The target was an ArsR family transcriptional regulator from Thermoproteota.

Target sequence: MYNKDIVLHKLYEDDEVVVVVAPNEDQLRDIILRLLRERPMTVRELHSILSGLASEDKIRYALNRLAEEGIVESDEEGRYYAYYV

Starting minibinder sequence: SKSESELSPELRKIVNKFKKATRKYRKIIKKDPEEAERKIKETFKDIKNVLKIVVFLDLDGNVYVSLELEVEQGGKRLRVIIIRVIPLNQ

Folding the sequences together gives this model.
Amino acid sequence: MYNKDIVLHKLYEDDEVVVVVAPNEDQLRDIILRLLRERPMTVRELHSILSGLASEDKIRYALNRLAEEGIVESDEEGRYYAYYV
Amino acid sequence: SKSESELSPELRKIVNKFKKATRKYRKIIKKDPEEAERKIKETFKDIKNVLKIVVFLDLDGNVYVSLELEVEQGGKRLRVIIIRVIPLNQ
Repeated sequence: MYNKDIVLHKLYEDDEVVVVVAPNEDQLRDIILRLLRERPMTVRELHSILSGLASEDKIRYALNRLAEEGIVESDEEGRYYAYYV
Repeated sequence: SKSESELSPELRKIVNKFKKATRKYRKIIKKDPEEAERKIKETFKDIKNVLKIVVFLDLDGNVYVSLELEVEQGGKRLRVIIIRVIPLNQ
């Protein structure tokens, strides 16, 4: 089952701007987890890859929820690790 | 153009205002993202459905200007993000 249609739901695009539907909390959670399964990352690295689709606060919130579920953990340097493949 | 006219009137107004602000502040956006963010927030202070404005330098040398808002589009109430990317090396 593919769940790939949500990250770049574009409403409008020209040479200056792109307008997208914002990912909801569940979609953002899934995106972050997929990224962390490729390699460990900091909030700053996740924010950079997400390219304005989510604020750092929303990323931290998603990471906190994933950590509460036992799916990720962070090290002393703020890098997050996903526990399963 | 034709795709712009398909945006709701409210969203189209905000997109156009966002384009104008990011053109006006282009040099500040590249030089001082924090000051640019303050100026763009001031530009949109009276638009009550704007939820968040961020100006952020990424790790690859691009400054992202994003504005998140809630708006009706296509008969639905949506959370929408308008994004402009300004490379530092241009």

Every structure here, and every gain, loss or tie, was estimated by computation rather than measured.

## Mutant 1

We begin with binder lysine 19 to tyrosine and valine 80 to leucine, which together underperformed the starting sequence in silico. In the first helix, Tyr19 traded a salt bridge to target Asp14 for a hydrogen bond. In the third strand, Leu80 added packing against target Val19 and Val21. The lost charge pair may have outweighed that gain, and the start remained the parent sequence.

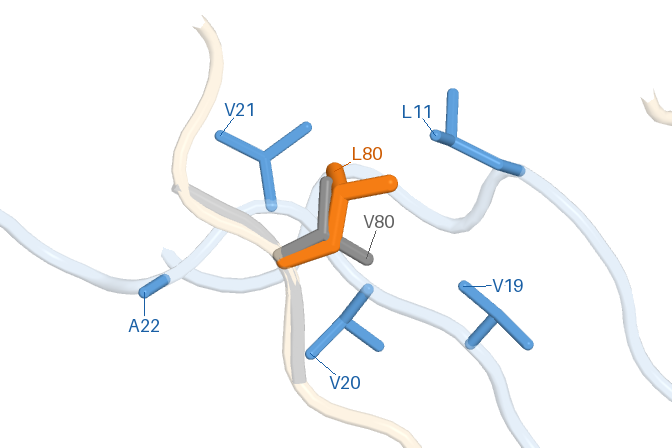
Valine 80 to leucine, old side chain gray and new orange, with target residues including Leu11, Val19 and Val21 in blue. Only one of the repeated predictions is pictured each time, with dashes for its possible hydrogen bonds; the description keeps to bonds found in a majority of the models.

## Mutant 2

Arginine 79 to tyrosine with isoleucine 82 to glutamate underperformed by a wide margin in silico. The binder shifted, and its third strand paired with the target in a different register. Position 79 surrendered its backbone bond to target Ala22, while position 82 left target Val17 and Val19. A charge probably suited that greasy patch poorly, although neither mutation was tested alone.

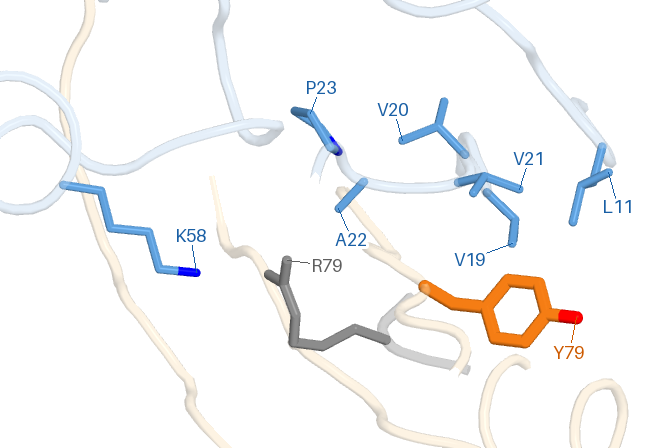
Arginine 79 to tyrosine, with target Leu11, Val21 and Ala22.

## Mutant 3

Aspartate 58 to asparagine, in the first strand, outperformed the parent sequence in silico. Aspartate had simply rested against target Ser48, whereas asparagine also hydrogen-bonded to its side chain and backbone. An amide can donate hydrogen bonds where a carboxylate cannot, which plausibly explained the gain. Asn58 was carried forward.

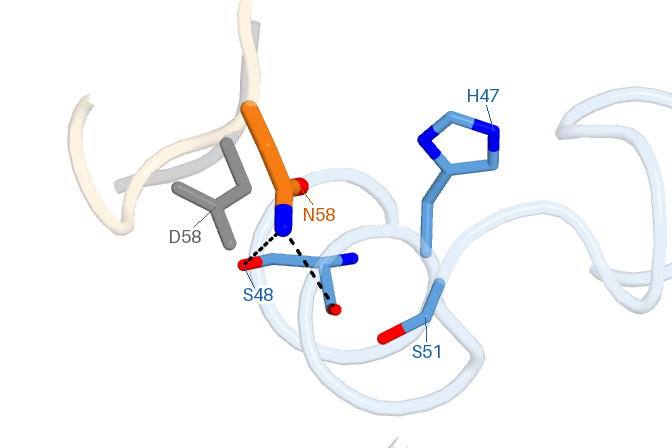
Aspartate 58 to asparagine, with target His47, Ser48 and Ser51.

## Mutant 4

Changing lysine 2 to leucine made no appreciable difference in silico. In the binder's opening loop, lysine had only grazed target Tyr12. Leucine lay against target Leu11 and formed a backbone hydrogen bond with it, but these contacts brought no evident benefit, and the mutation was set aside.

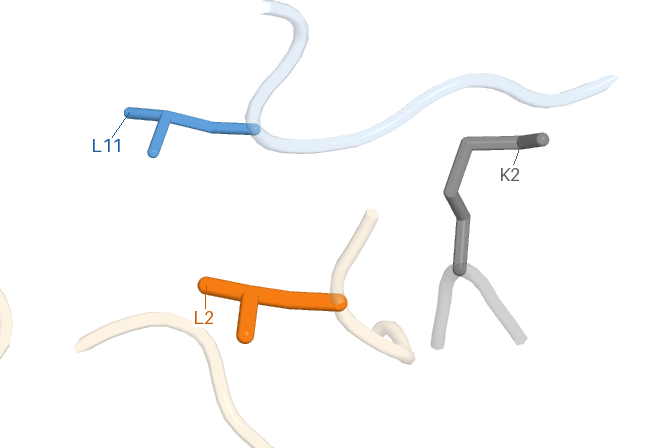
Lysine 2 to leucine near target Leu11, with the old binder overlaid on the new pose.

## Mutant 5

With lysine 52 to glutamate and valine 54 to glutamate, the binder outperformed its parent in silico. On the first strand, Lys52 had hardly reached target Ser55, and Val54 had lacked a consistent partner. Glu52 now hydrogen-bonded to target Ser55 and formed a salt bridge with Lys58, despite the nearby negative charge of Asp57. Glu54 hydrogen-bonded to target His47 and the Glu56 backbone. Long acidic side chains apparently suited this polar surface, and both joined the parent sequence with the credit shared.

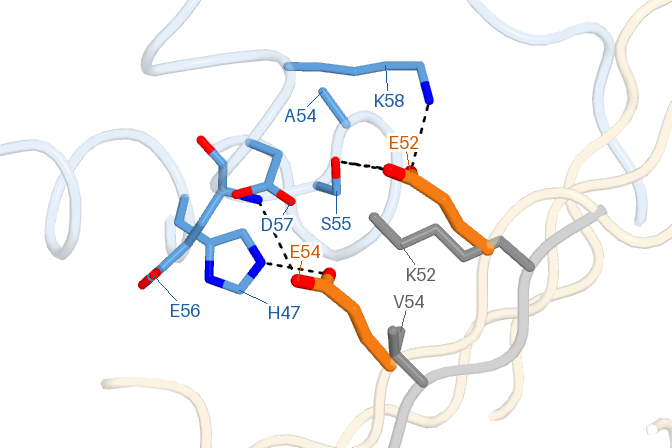
Lysine 52 and valine 54 to glutamate, with target His47, Ser55, Glu56 and Lys58.

## Mutant 6

Next came glutamate 68 to proline and isoleucine 83 to leucine, a pair that underperformed in silico. Proline removed the second strand's salt bridge to target Lys58, and binder Glu52 lost its own bridge too. Leu83 still held target Val18 but no longer touched Gly52. The missing charge pairs, or proline's poor fit in strands, could have been responsible.

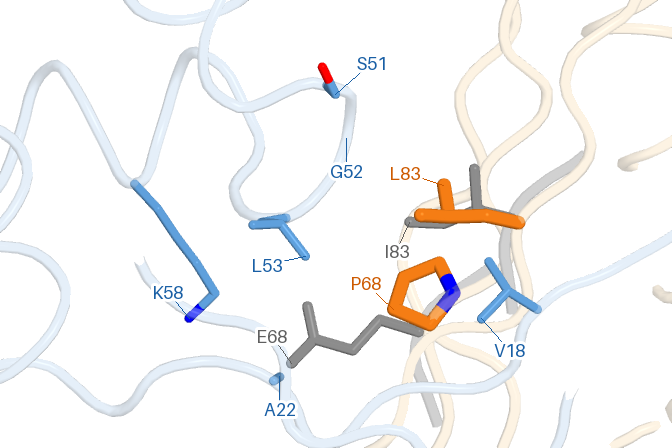
Glutamate 68 to proline and isoleucine 83 to leucine, with target Val18, Gly52 and Lys58.

## Mutant 7

Isoleucine 82 to valine plus arginine 84 to methionine roughly matched the parent sequence in silico. Val82 preserved the third strand's packing against target Val17 and Val19. Met84 gave up a salt bridge to target Glu16 but touched both Glu16 and Val17, perhaps an even exchange. Neither was kept.

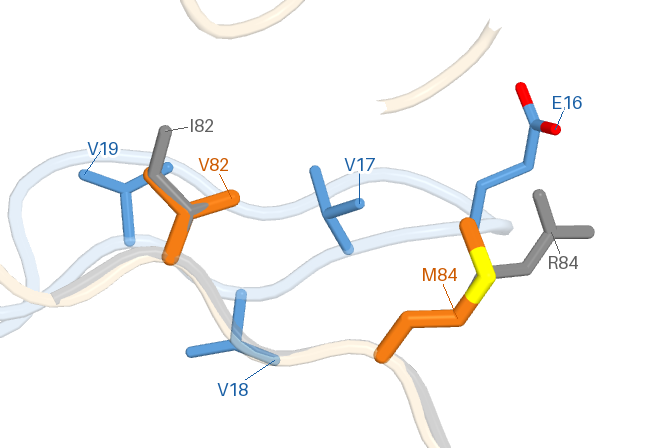
Isoleucine 82 to valine and arginine 84 to methionine, with target Glu16, Val17 and Val19.

## Mutant 8

On its own, phenylalanine 56 to glutamine underperformed in silico. This first-strand residue stayed against target His47 and even gained a hydrogen bond to it, but binder Glu54 lost its bond to the target's Glu56 backbone. The ring may have offered better packing while keeping its neighbors in position.

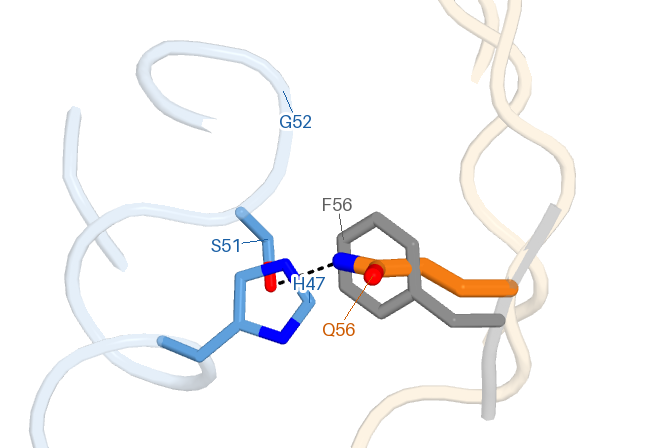
Phenylalanine 56 to glutamine, with target His47, Ser51 and Gly52.

## Mutant 9

Glutamate 4 to phenylalanine left performance essentially unchanged in silico. The ring settled against target Tyr12, which glutamate had only brushed. Extra packing from this loop position seemed to count for little, and the parent retained Glu4.

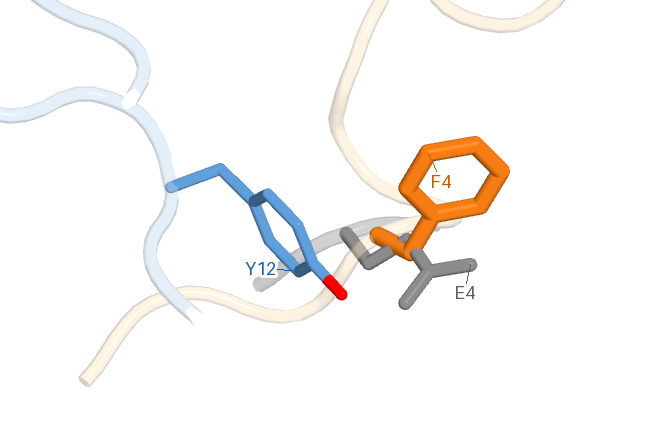
Glutamate 4 to phenylalanine, with target Tyr12.

## Mutant 10

The mutant combining arginine 12 to glutamine and phenylalanine 56 to valine underperformed in silico. In the first helix, Gln12 lost only a faint contact with target Tyr12. Val56 still met target His47, but binder Glu54 and Asn58 lost hydrogen bonds to the target. Given the glutamine result at position 56, removing the ring was the likelier cause.

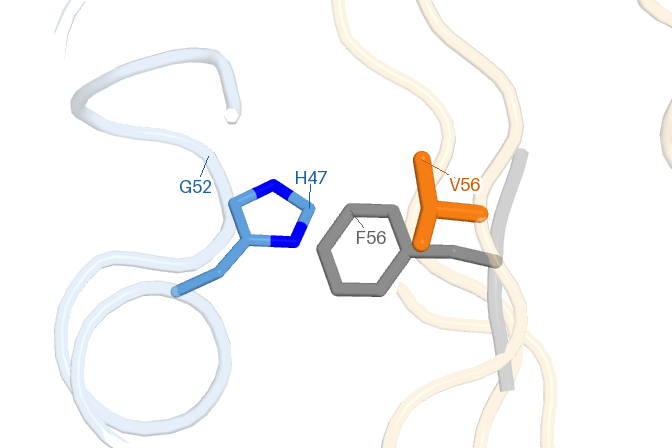
Phenylalanine 56 to valine, with target His47 and Gly52.

## Mutant 11

Lysine 2 to tyrosine and leucine 11 to alanine came out about level with the parent in silico. Tyr2 merely skimmed target Tyr12 and Glu13, while Ala11, in the binder's first helix, lost glancing contacts with target Leu11 and Val19. Little changed at the interface, and the parent stood.

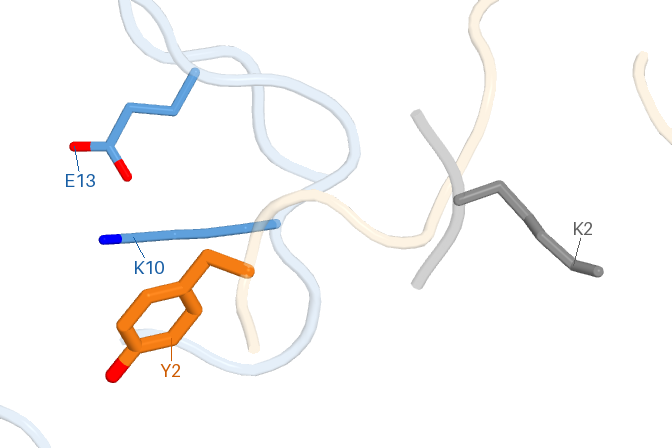
Lysine 2 to tyrosine near target Lys10 and Glu13, with the old binder overlaid on the new pose.

## Mutant 12

Together, glutamate 54 to aspartate and glutamate 68 to glutamine underperformed in silico. Asp54 kept the charge but lost its hold on target His47, Ser55 and Glu56, presumably because it was too short. Neutral Gln68 could not maintain the salt bridge to target Lys58. Even such conservative mutations removed contacts, though the effects of reach and charge were not separated.

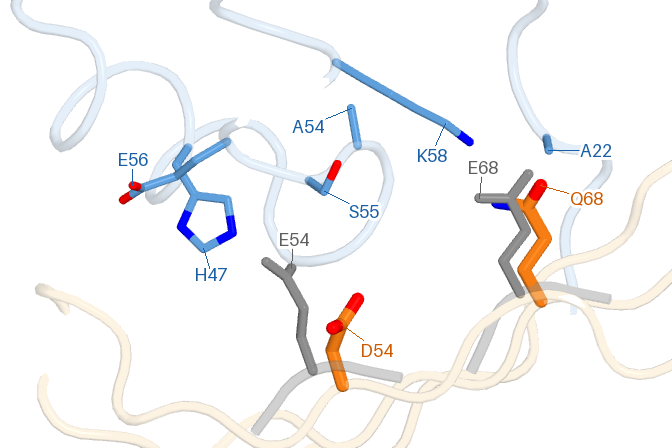
Glutamate 54 to aspartate and glutamate 68 to glutamine, with target His47, Ser55, Glu56 and Lys58.

## Mutant 13

When isoleucines 82 and 83 both went to tyrosine, the binder underperformed in silico. Tyr82 still covered target Val17 and Val19, and Tyr83 kept its backbone bond to target Val18 while exchanging Gly52 for Leu53. Binder Glu54 lost its bond to target Glu56. Bulkier rings may have disturbed the fit, but the contacts offered no clear explanation.

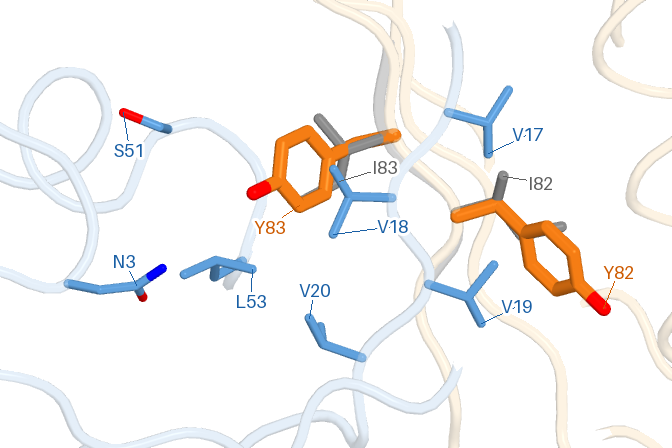
Isoleucines 82 and 83 to tyrosine, with target Val17, Val18, Val19 and Leu53.

## Mutant 14

Glutamate 4 to tyrosine, paired with phenylalanine 56 to asparagine, underperformed in silico. Tyr4 leaned on target Tyr12, much as phenylalanine had done without benefit. Asn56 scarcely reached target His47, and binder Glu52 and Glu54 lost interactions with target Ser55. The pattern again suggested a need for the ring at position 56.

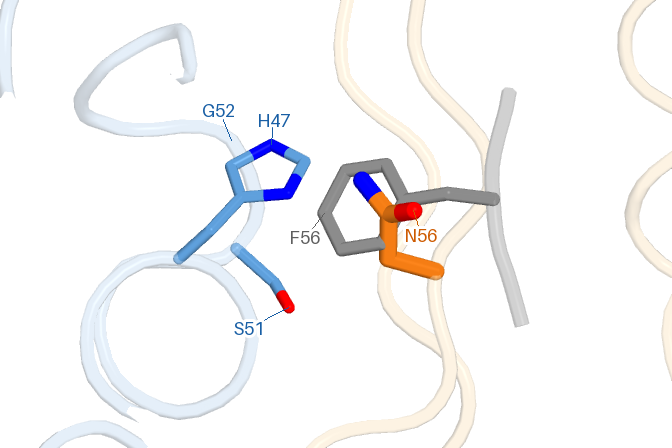
Phenylalanine 56 to asparagine, with target His47 and Ser51.

## Mutant 15

Leucine 78 to phenylalanine with isoleucine 81 to phenylalanine underperformed severely in silico. Along the third strand, Phe78 made fuller contact with target Val21, and Phe81 retained target Val20, Ala22 and Leu53. Elsewhere, binder Glu52 lost its bonds to target Ser55 and Lys58, and binder Val80 left target Leu11. The added bulk may have pushed the interface out of alignment, but neither ring could be blamed alone.

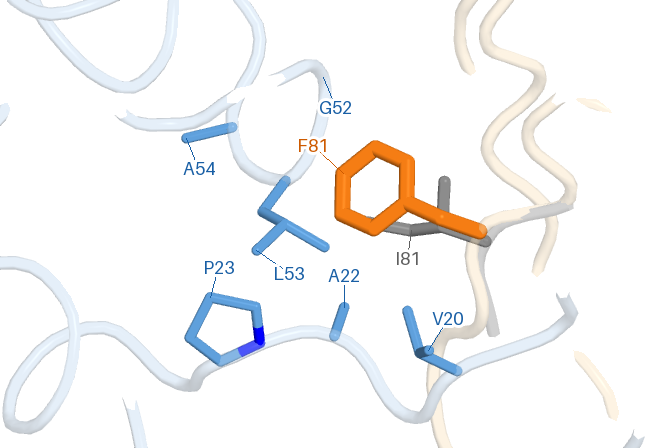
Isoleucine 81 to phenylalanine, with target Val20, Ala22 and Leu53.

## Mutant 16

In silico, leucine 57 to aspartate was about neutral. This first-strand position lost its backbone hydrogen bond to target Arg44, and binder Leu59 lost contacts nearby. New bonds from binder Asn58 to target Ser48 and Ser51 may have compensated. The parent kept Leu57.

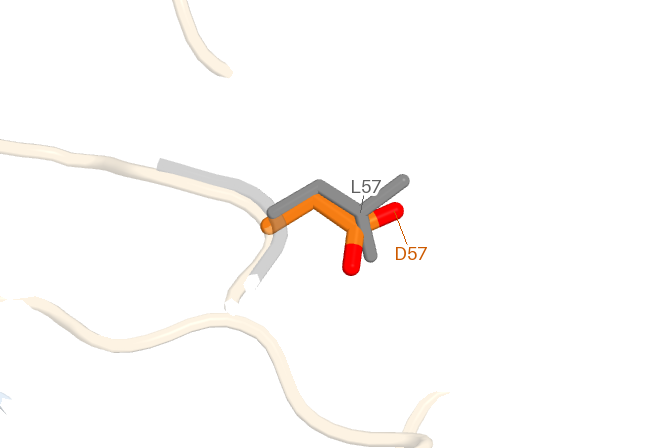
Leucine 57 to aspartate, with no target residue near enough to draw.

## Mutant 17

Arginine 79 to histidine performed on a par with the parent in silico. The backbone bond to target Ala22 survived. A positive charge beside target Lys58 disappeared, but so did binder Glu52's salt bridge to that lysine. These effects possibly cancelled, and Arg79 stayed.

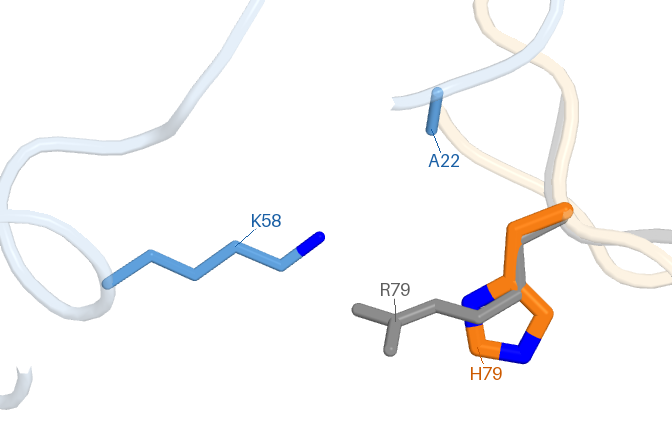
Arginine 79 to histidine, with target Ala22 and Lys58.

## Mutant 18

Lysine 2 to leucine, now with tyrosine 64 to isoleucine, outperformed the parent sequence in silico. Leu2 again gained packing and a backbone bond with target Leu11. On the second strand, Ile64 touched target Ser51 as tyrosine had. Binder Phe56 now reached that serine too, and binder Asn58 moved its hydrogen bonding there from target Ser48.

The smaller residue may have made room around Ser51. Leu2 alone had been neutral, but in an earlier parent, so the gain could not be assigned firmly to Ile64. Both were carried forward.

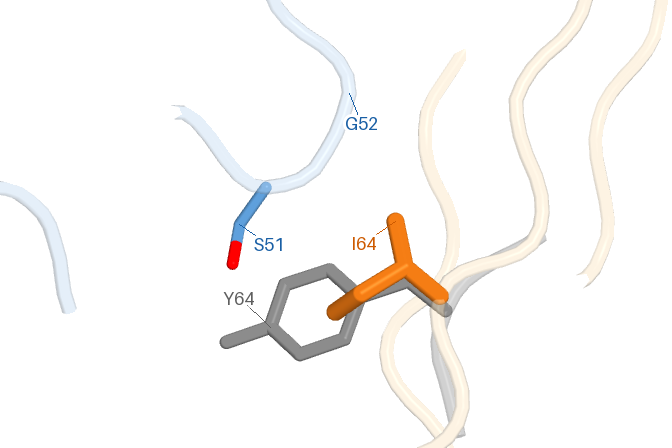
Tyrosine 64 to isoleucine, with target Ser51 and Gly52.

## Mutant 19

Leucine 2 to glutamate and phenylalanine 56 to valine underperformed the new parent in silico. Glu2 let go of target Leu11. Val56 still touched target His47 and Ser51, but hydrogen bonds from binder Glu54 to target Glu56 and from binder Asn58 to target Ser51 vanished. Either mutation could have contributed, and neither was kept.

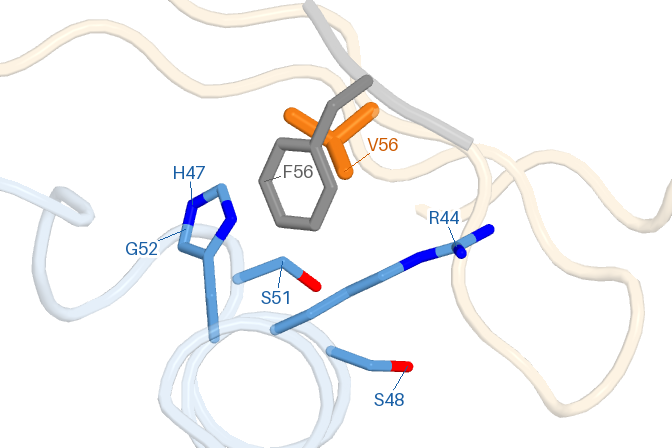
Phenylalanine 56 to valine, with target His47, Ser48 and Ser51.

## What the predictions favored

The best design was mutant 18, which far outperformed the start in silico. It carried lysine 2 to leucine, lysine 52 to glutamate, valine 54 to glutamate, aspartate 58 to asparagine and tyrosine 64 to isoleucine.

Final sequence: SLSESELSPELRKIVNKFKKATRKYRKIIKKDPEEAERKIKETFKDIKNVLEIEVFLNLDGNVIVSLELEVEQGGKRLRVIIIRVIPLNQ

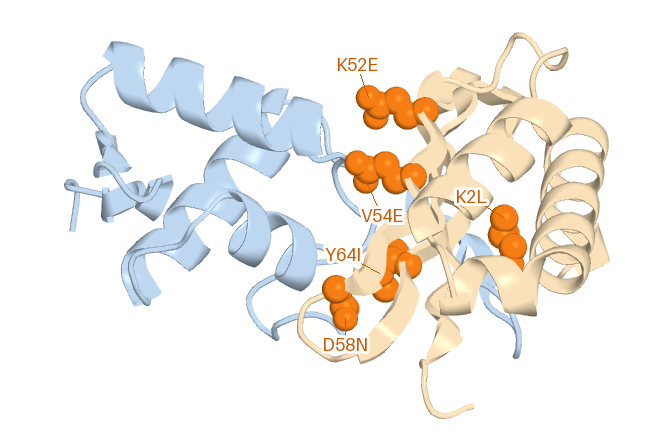
The final complex, with the target pale blue, the binder pale orange and side chains differing from the start as orange spheres.

The predictions favored a binder whose third strand paired, through the backbone at positions 79, 81 and 83, with target Ala22, Val20 and Val18. Modest, branched hydrophobic side chains suited positions 80 to 83. Beside that strand, binder Lys19 paired with target Asp14, whereas the salt bridge from binder Arg84 appeared replaceable.

Against the target's polar stretch from His47 to Lys58, the models preferred glutamates at binder positions 52, 54 and 68, phenylalanine at 56 and asparagine at 58. Isoleucine at 64 was favored in combination with leucine at 2.

The predictions argued most consistently against replacing binder Phe56 with smaller or polar residues. On the evidence of paired mutations, they also discouraged aromatic bulk at 81 to 83, an acid at 82, a shorter side chain at 54 and loss of the charge at 68. Extra contacts from the opening loop alone brought no predicted gain in binding.